The target is a bacterial acyl carrier protein.

Target sequence: MTTPQYDAIFQKVEVLLKEYAPQPVPIQEDTELINDLGFDSLRVMEMLEEVEDAFDITYPLNDLSNLRTVKDFISQIQHIIEKS

Starting nanobody, numbered sequentially along the chain: QVQLVESGGGLVQAGGSLRLSCAASGRPVSEYSMGWFRQAPGKERDIVAAIRGRSGSLYYADSVKGRFTISRDNAKNTVYLQMNSLKPEDTAVYYCNAVRSNRGGGRPESSWGQGTQVTVSS

Modelled complex:
Amino acid sequence: MTTPQYDAIFQKVEVLLKEYAPQPVPIQEDTELINDLGFDSLRVMEMLEEVEDAFDITYPLNDLSNLRTVKDFISQIQHIIEKS
Amino acid sequence: QVQLVESGGGLVQAGGSLRLSCAASGRPVSEYSMGWFRQAPGKERDIVAAIRGRSGSLYYADSVKGRFTISRDNAKNTVYLQMNSLKPEDTAVYYCNAVRSNRGGGRPESSWGQGTQVTVSS
């Protein structure tokens, strides 16, 4: 069961992922950014610039492997918004 | 558009040091997330280090942690990569990259320099 805030974040991120992902696969919560969508390090950096602008946040990226699934990504964005 | 020019590459013996420079013009480097990427023969271009424009936070690939340091000098509009304890596997063309949001207008703004060759001999 998801919340309205989570769902709103998901919708925005889904649009960004569909536009920038190298692999045109369906976007679901368990979809993996690297393994399923084919993002490389440049695409992750580009995506984070758009995410930071879209949500007006600072997204800490210490390691590319921390960005595993879409759910993890949405949850982290939600967490950052709630702490601000 | 920001224009980027790399310099500082060359031939160096294993264990040596080099400092790469990425001089920017047209826009301040502070408006961008700046990165150093490298491409060895037969391999994909991959990130080495980055400094995030919004926060200033730093990122390093595992293979270079503790040996390389990225820095930014806003007054000189220049980004540096200090490379210490160089190994033959660091041999590659090194590229400077600048990325910023296109503010919902499509793909992010992404600019590259021409690249500078680093060759580490054993």

All structures and binding outcomes here are computed predictions, with no experimental measurement behind them.

## Step 1: R107→K

Substituting R107→K in the binder's CDR3 leaves predicted binding essentially unchanged. The arginine rests against target Y20 and sits near the like charge of target R43. Lysine only grazes target E19 and Y20, so a favorable contact and a possible repulsion fade together. The starting design remains the running best.

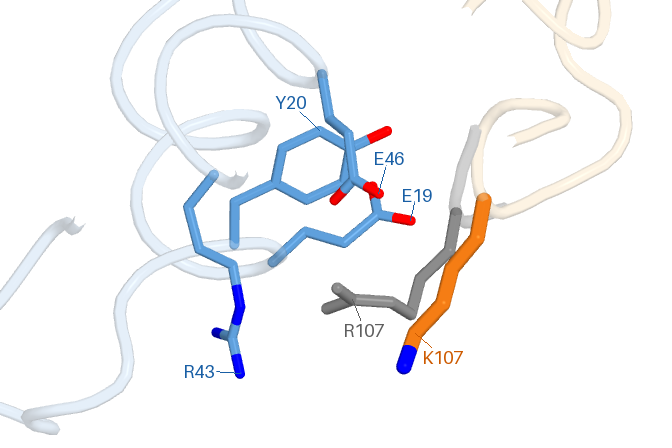
R107→K near target E19, Y20, R43 and E46, with the old side chain in gray, the new one in orange and target residues in blue. In every panel, a dashed line is a polar contact in that particular model; a bond that most other predictions lack is treated as absent in the text.

## Step 2: G106→K

Next door in CDR3, G106→K brings neither a predicted gain nor a loss. Glycine lies at the fringe of target E19, Y20 and E50, and lysine merely brushes E19 and Y20. The added charge forms no salt bridge despite the nearby acids, which may be why it earns nothing. Glycine stays.

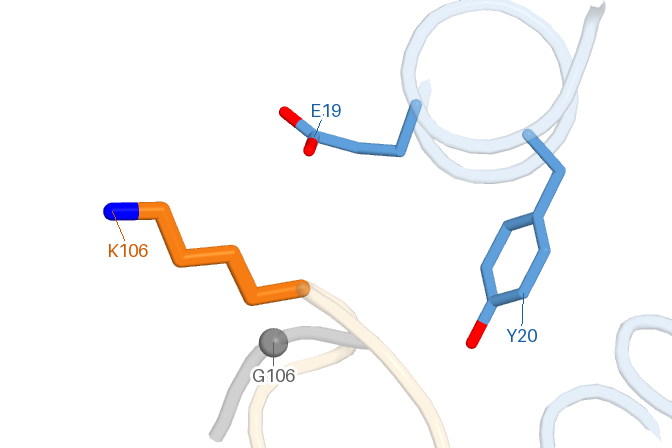
G106→K beside target E19 and Y20.

## Step 3: V99→R

The CDR3 substitution V99→R is predicted to impair binding. Valine fits against target E46 and E49, whereas arginine makes only glancing contact with them and with target L42 and M45. Elsewhere, binder R54 loses its packing against target E52, binder Y59 leaves target N62, and binder R103 loses its salt bridge to target D53. This spot seems to need a compact nonpolar group, even with acids close by, so valine is retained.

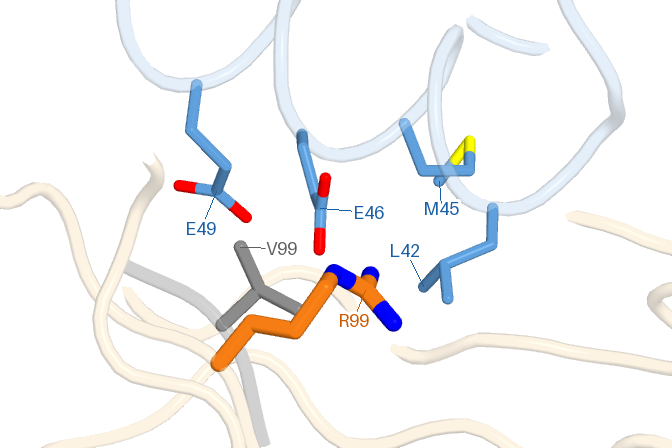
V99→R among target L42, M45, E46 and E49.

## Step 4: S110→A

With S110→A, late in CDR3, predicted binding stays about level. Serine hydrogen-bonds to target E46, and alanine, lacking the hydroxyl, hardly reaches it. That bond appears to contribute little, perhaps because water can satisfy the glutamate equally well. The running best keeps serine.

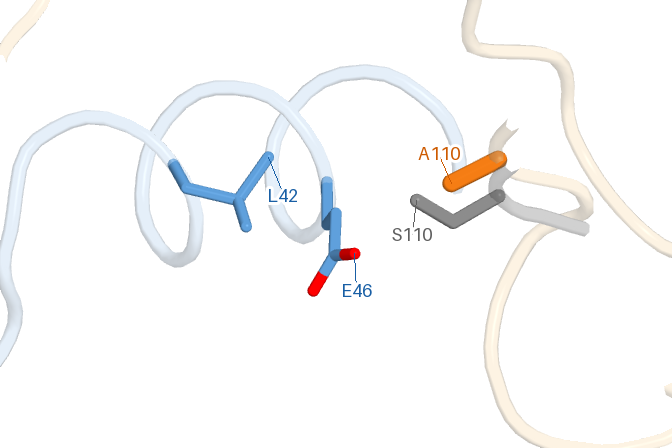
S110→A with target L42 and E46.

## Step 5: R52→M

In CDR2, R52→M gives a predicted loss. Arginine forms salt bridges with target E49 and E52, which lie on the same side of a helix. Methionine lies against both and against target L61, but cannot offset their charge. The packing apparently fails to make up for the ionic pairing, and the substitution is dropped.

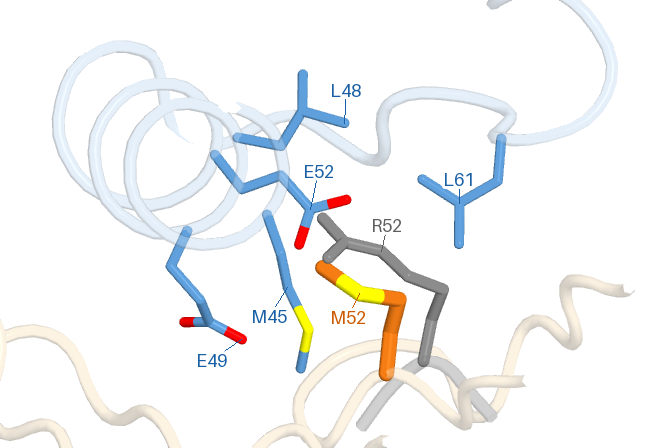
R52→M with target M45, L48, E49, E52 and L61.

## Step 6: R52→K

Predicted binding holds steady with R52→K. Lysine preserves the salt bridges to target E49 and E52, and also leans on target L61. Set beside methionine, this suggests that the position needs a positive charge on a long side chain more than arginine's particular shape. With no advantage to lysine, arginine stays.

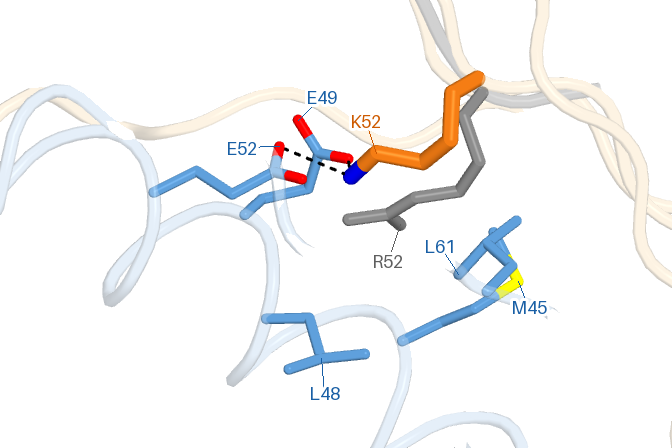
R52→K with target M45, L48, E49, E52 and L61.

## Step 7: S33→Q

A predicted loss follows S33→Q in CDR1. Serine hydrogen-bonds to target E49, while the longer glutamine presses against target M45 and E49 without making that bond. Binder Y59 also loses contact with target N62. A short hydroxyl side chain probably suits the available space better, and serine is kept.

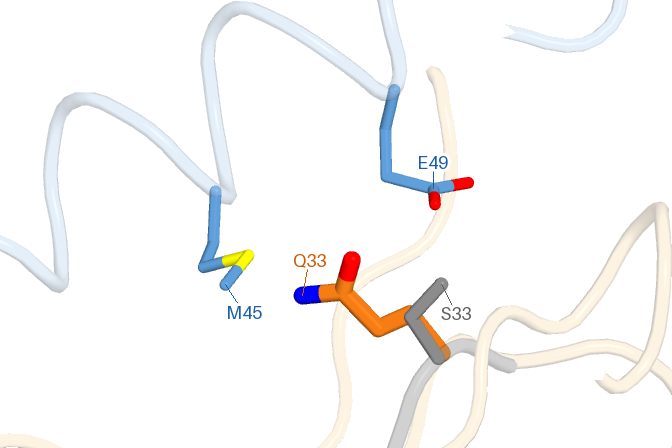
S33→Q beside target M45 and E49.

## Step 8: P108→A

The substitution P108→A in CDR3 is predicted to improve binding. Proline sits against target Y20, E46 and E50. Alanine keeps the packing with E46 and E50, and its backbone now hydrogen-bonds to Y20 and E50. Neighboring binder R107 also settles against target E19 and bonds to it through its own backbone.

Proline has no amide hydrogen to donate and restricts the chain's geometry, so removing it plausibly frees the loop to make these bonds. The design with A108 becomes the running best.

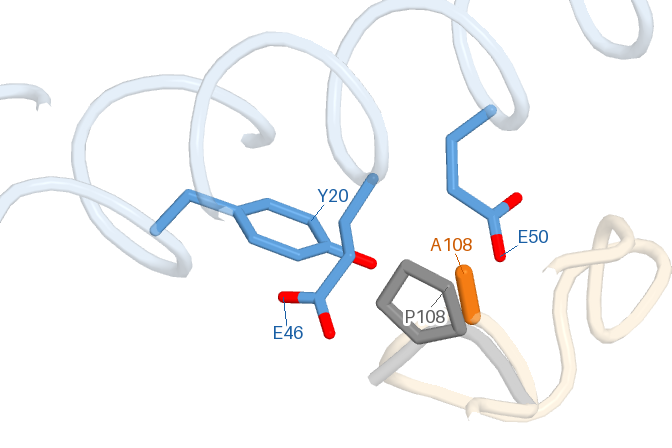
P108→A with target Y20, E46 and E50.

## Step 9: R52→L

Made on the A108 design, R52→L in CDR2 produces a large predicted loss. Arginine here both pairs with target E49 and E52 and touches target L61, and leucine retains only the L61 contact. Binder S33 gains packing against target E49, while binder Y59 separates from target N62. Leaving the glutamates without this positive partner is the likely cost, and leucine is discarded.

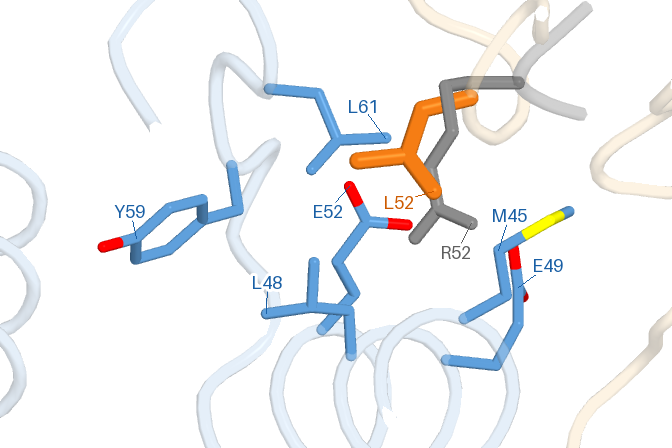
R52→L with target M45, L48, E49, E52, Y59 and L61.

## Step 10: G53→R

G53→R, also in CDR2, yields a predicted gain. Glycine has no consistent contact with the target, but arginine reaches target E49 and D53 and forms salt bridges with both. Its neighbors engage further too: binder R52 hydrogen-bonds to the backbone of target Y59, and binder R54 adds a salt bridge to target D53 and packing against target D56.

Unlike the lysine tried at binder position 106, this charge finds partners, which probably explains the benefit. R53 joins A108 in the running best.

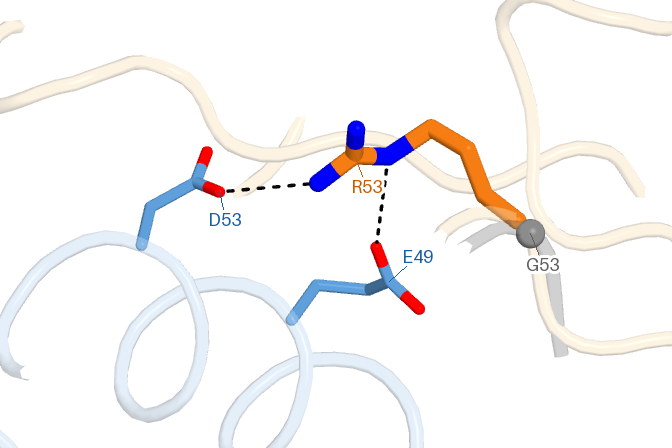
G53→R with target E49 and D53.

## Step 11: A108→P

Restoring the original CDR3 residue with A108→P is predicted to impair binding. Proline again nestles against target Y20, E46 and E50, but alanine's backbone hydrogen bonds to Y20 and E50 disappear. A new bond from the backbone of binder G106 to target Y20 apparently does not compensate. Alanine's predicted advantage therefore holds with R53 present, and A108 stays.

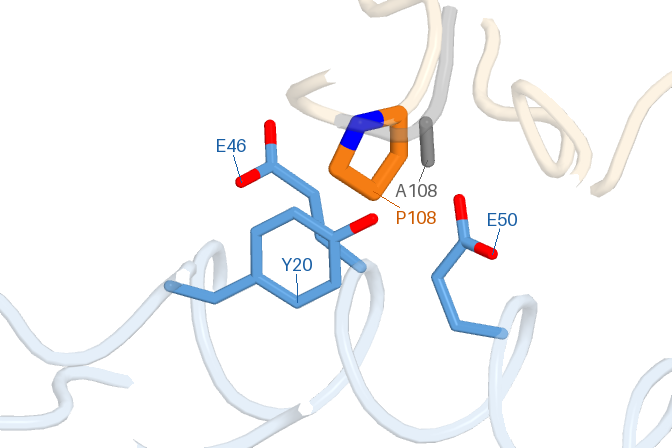
A108→P with target Y20, E46 and E50.

## Step 12: R52→M

Repeating R52→M, now beside R53 in CDR2, leads to a large predicted loss. Methionine keeps contact with target L61 but gives up the salt bridges to target E49 and E52 and the hydrogen bond to the backbone of target Y59. Binder R54 loses its packing against target D56 and its bond to the backbone of target I57, and binder Y59 comes away from target N62. The adjacent arginine does not seem able to stand in for R52, which is retained.

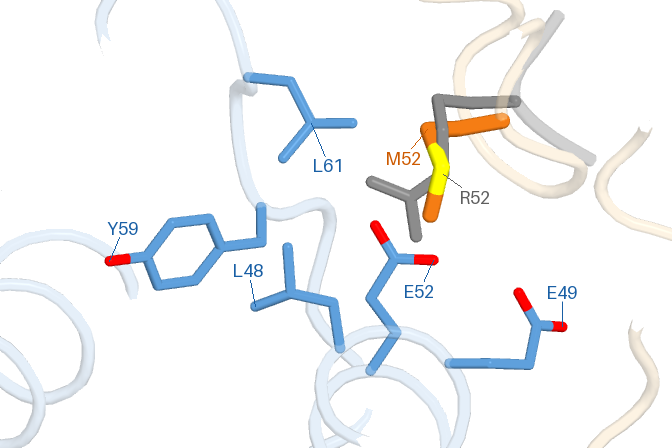
R52→M with target L48, E49, E52, Y59 and L61.

## Step 13: R52→N

The polar substitution R52→N is also predicted to impair binding. Asparagine hydrogen-bonds to target E52, in place of arginine's salt bridges to E49 and E52 and its contacts with target Y59 and L61. The backbone of binder L58 picks up a hydrogen bond to target N62.

The predicted loss is smaller than with methionine on the same design, so polarity may recover part of the interaction. Still, only positively charged residues maintain predicted binding here, and arginine stays.

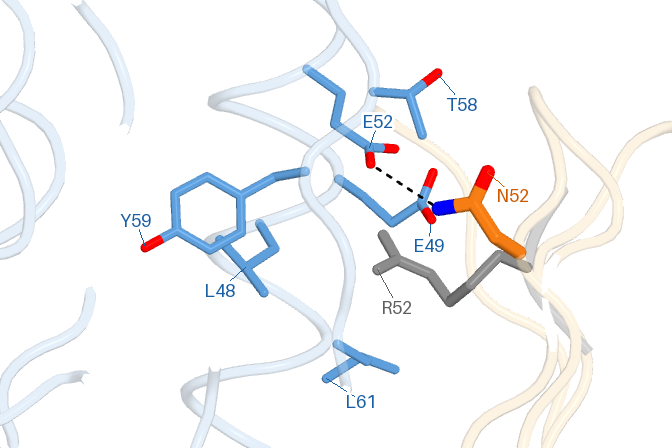
R52→N with target L48, E49, E52, T58, Y59 and L61.

## Step 14: R107→V

Back in CDR3, R107→V makes no appreciable difference to predicted binding. In the running best, arginine lies against target E19 and Y20, bonds to E19 through its backbone, and pairs with target E46 while sitting near the positive target R43. Valine keeps only the packing against E19 and Y20. Attraction and repulsion may roughly cancel for arginine, and the earlier lysine result also points to a tolerant position. Valine is not carried forward.

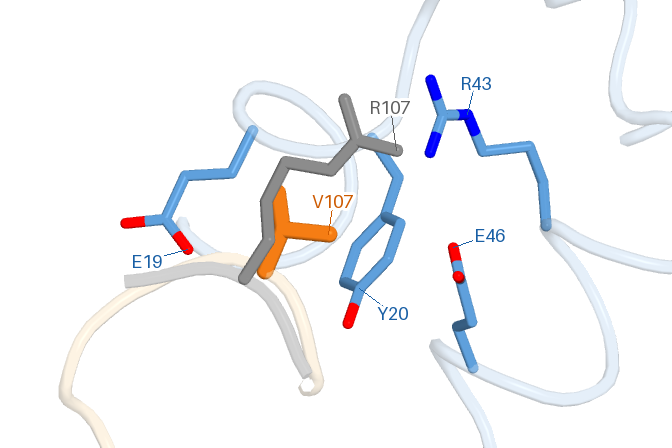
R107→V near target E19, Y20, R43 and E46.

## Step 15: R54→L

The CDR2 substitution R54→L results in a predicted loss. Arginine forms salt bridges with target D53 and D56, hydrogen-bonds to the backbones of target E52 and I57, and lies along E52 and D56. Leucine only skims target E52, I57 and T58, and binder R52 loses its bond to the backbone of target Y59.

Where the target's helix gives way to a loop, acids and backbone oxygens seem to call for a long, charged hydrogen-bond donor. R54 is kept.

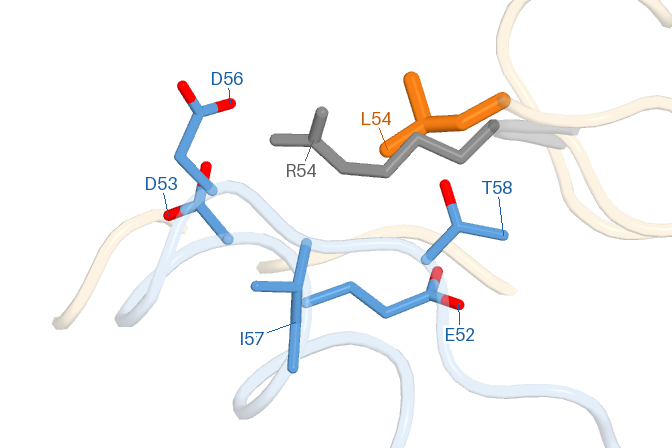
R54→L with target E52, D53, D56, I57 and T58.

## Step 16: L58→S

For L58→S in CDR2, the predicted loss is large. Neither side chain is in steady contact with the target, yet the binder's pose shifts. Binder S33 switches its hydrogen bond from target E49 to E46, and framework residue F37 loses contact with target S41 and M45. Binder R52 gains packing against target E49 and a bond to the backbone of target M45.

Direct contacts at position 58 do not explain this result, though leucine may help hold the binder's own loop in shape. It remains in the running best.

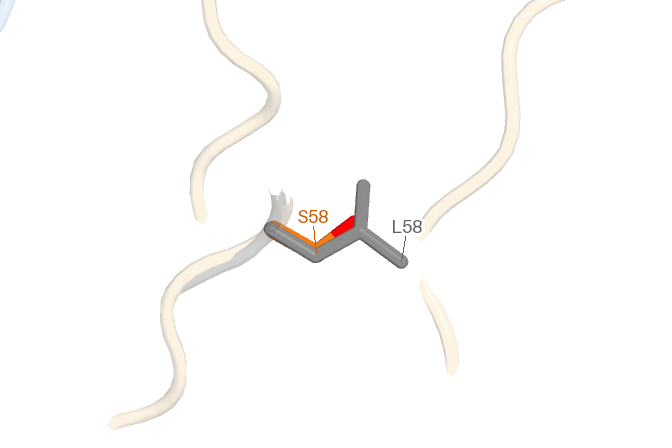
L58→S with the old binder laid onto the new pose, and no target residue close enough to be drawn.

## Step 17: V99→I

Substituting V99→I in CDR3 is predicted to improve binding. Both residues fit against target M45, E46 and E49, and the surrounding contacts rearrange. Binder I47 and R52 now touch target M45, and binder Y59 reaches target D63. Meanwhile, binder F37 leaves M45, and R52 loses its contacts with target Y59 and L61.

This exchange does not single out a cause. Isoleucine may fill the space a little more fully while keeping the branched, nonpolar character that arginine lacks. I99 is carried into the running best.

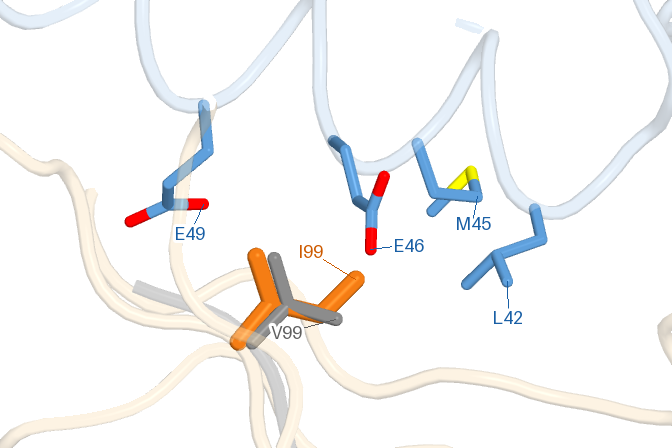
V99→I among target L42, M45, E46 and E49.

## Step 18: Y59→W

Enlarging the binder's CDR2 aromatic with Y59→W gives a predicted loss. Tyrosine lies across the target loop residues L61, N62 and D63. Tryptophan keeps L61 and N62 and adds hydrogen bonds to their backbones, but loses D63, while binder S55 parts from target T58. The larger ring may disturb the fit along this loop by more than its new bonds repay. Tyrosine stays.

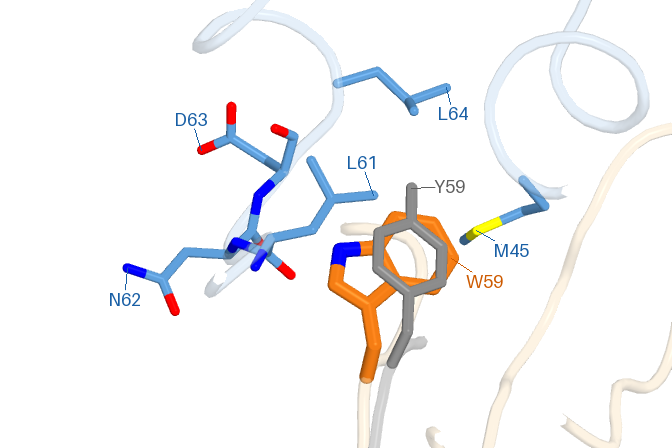
Y59→W with target M45, L61, N62, D63 and L64.

## The resulting design

The overall best combines G53→R, V99→I and P108→A. It shows a large predicted gain over the starting nanobody, and its interface is modelled with confidence.

Final sequence: QVQLVESGGGLVQAGGSLRLSCAASGRPVSEYSMGWFRQAPGKERDIVAAIRRRSGSLYYADSVKGRFTISRDNAKNTVYLQMNSLKPEDTAVYYCNAIRSNRGGGRAESSWGQGTQVTVSS

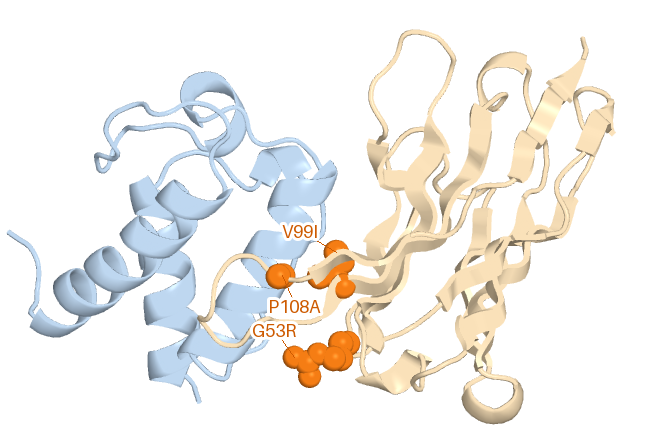
The whole final complex, with the target in pale blue, the binder in pale orange and the side chains that differ from the start as orange spheres.

## What this target wants

The predictions favor positive side chains that pair directly with the target's acidic stretch of E49, E52, D53 and D56. Binder R52, R53 and R54 supply them. Lysine is a comparable option at 52 in the starting design, while every uncharged replacement tried at 52 or 54 brings a predicted loss. Placement matters, since added charge is predicted to do nothing at 106 and to impair binding at 99.

Against target M45, E46 and E49, the favored residue at binder position 99 is branched and nonpolar, with isoleucine ahead of valine. At 108, alanine is preferred to proline, probably because it lets the backbone bond to target Y20 and E50. The predictions also favor a small serine at 33 for target E49, tyrosine over tryptophan at 59 for the target's L61–D63 loop, and leucine over serine at 58 despite its lack of steady contact. Binder positions 106, 107 and 110 tolerate the substitutions tried.

Framework residues F37, D46, I47 and W112 cover target S41, L42 and M45, and CDR3 residues S101, N102 and G104 hydrogen-bond to target E50, although no step tests their importance. The changes the predictions warn against are removing the charge at binder position 52 or 54, putting much bulkier residues at 33, 59 or 99, shrinking L58 to serine, and returning proline to 108.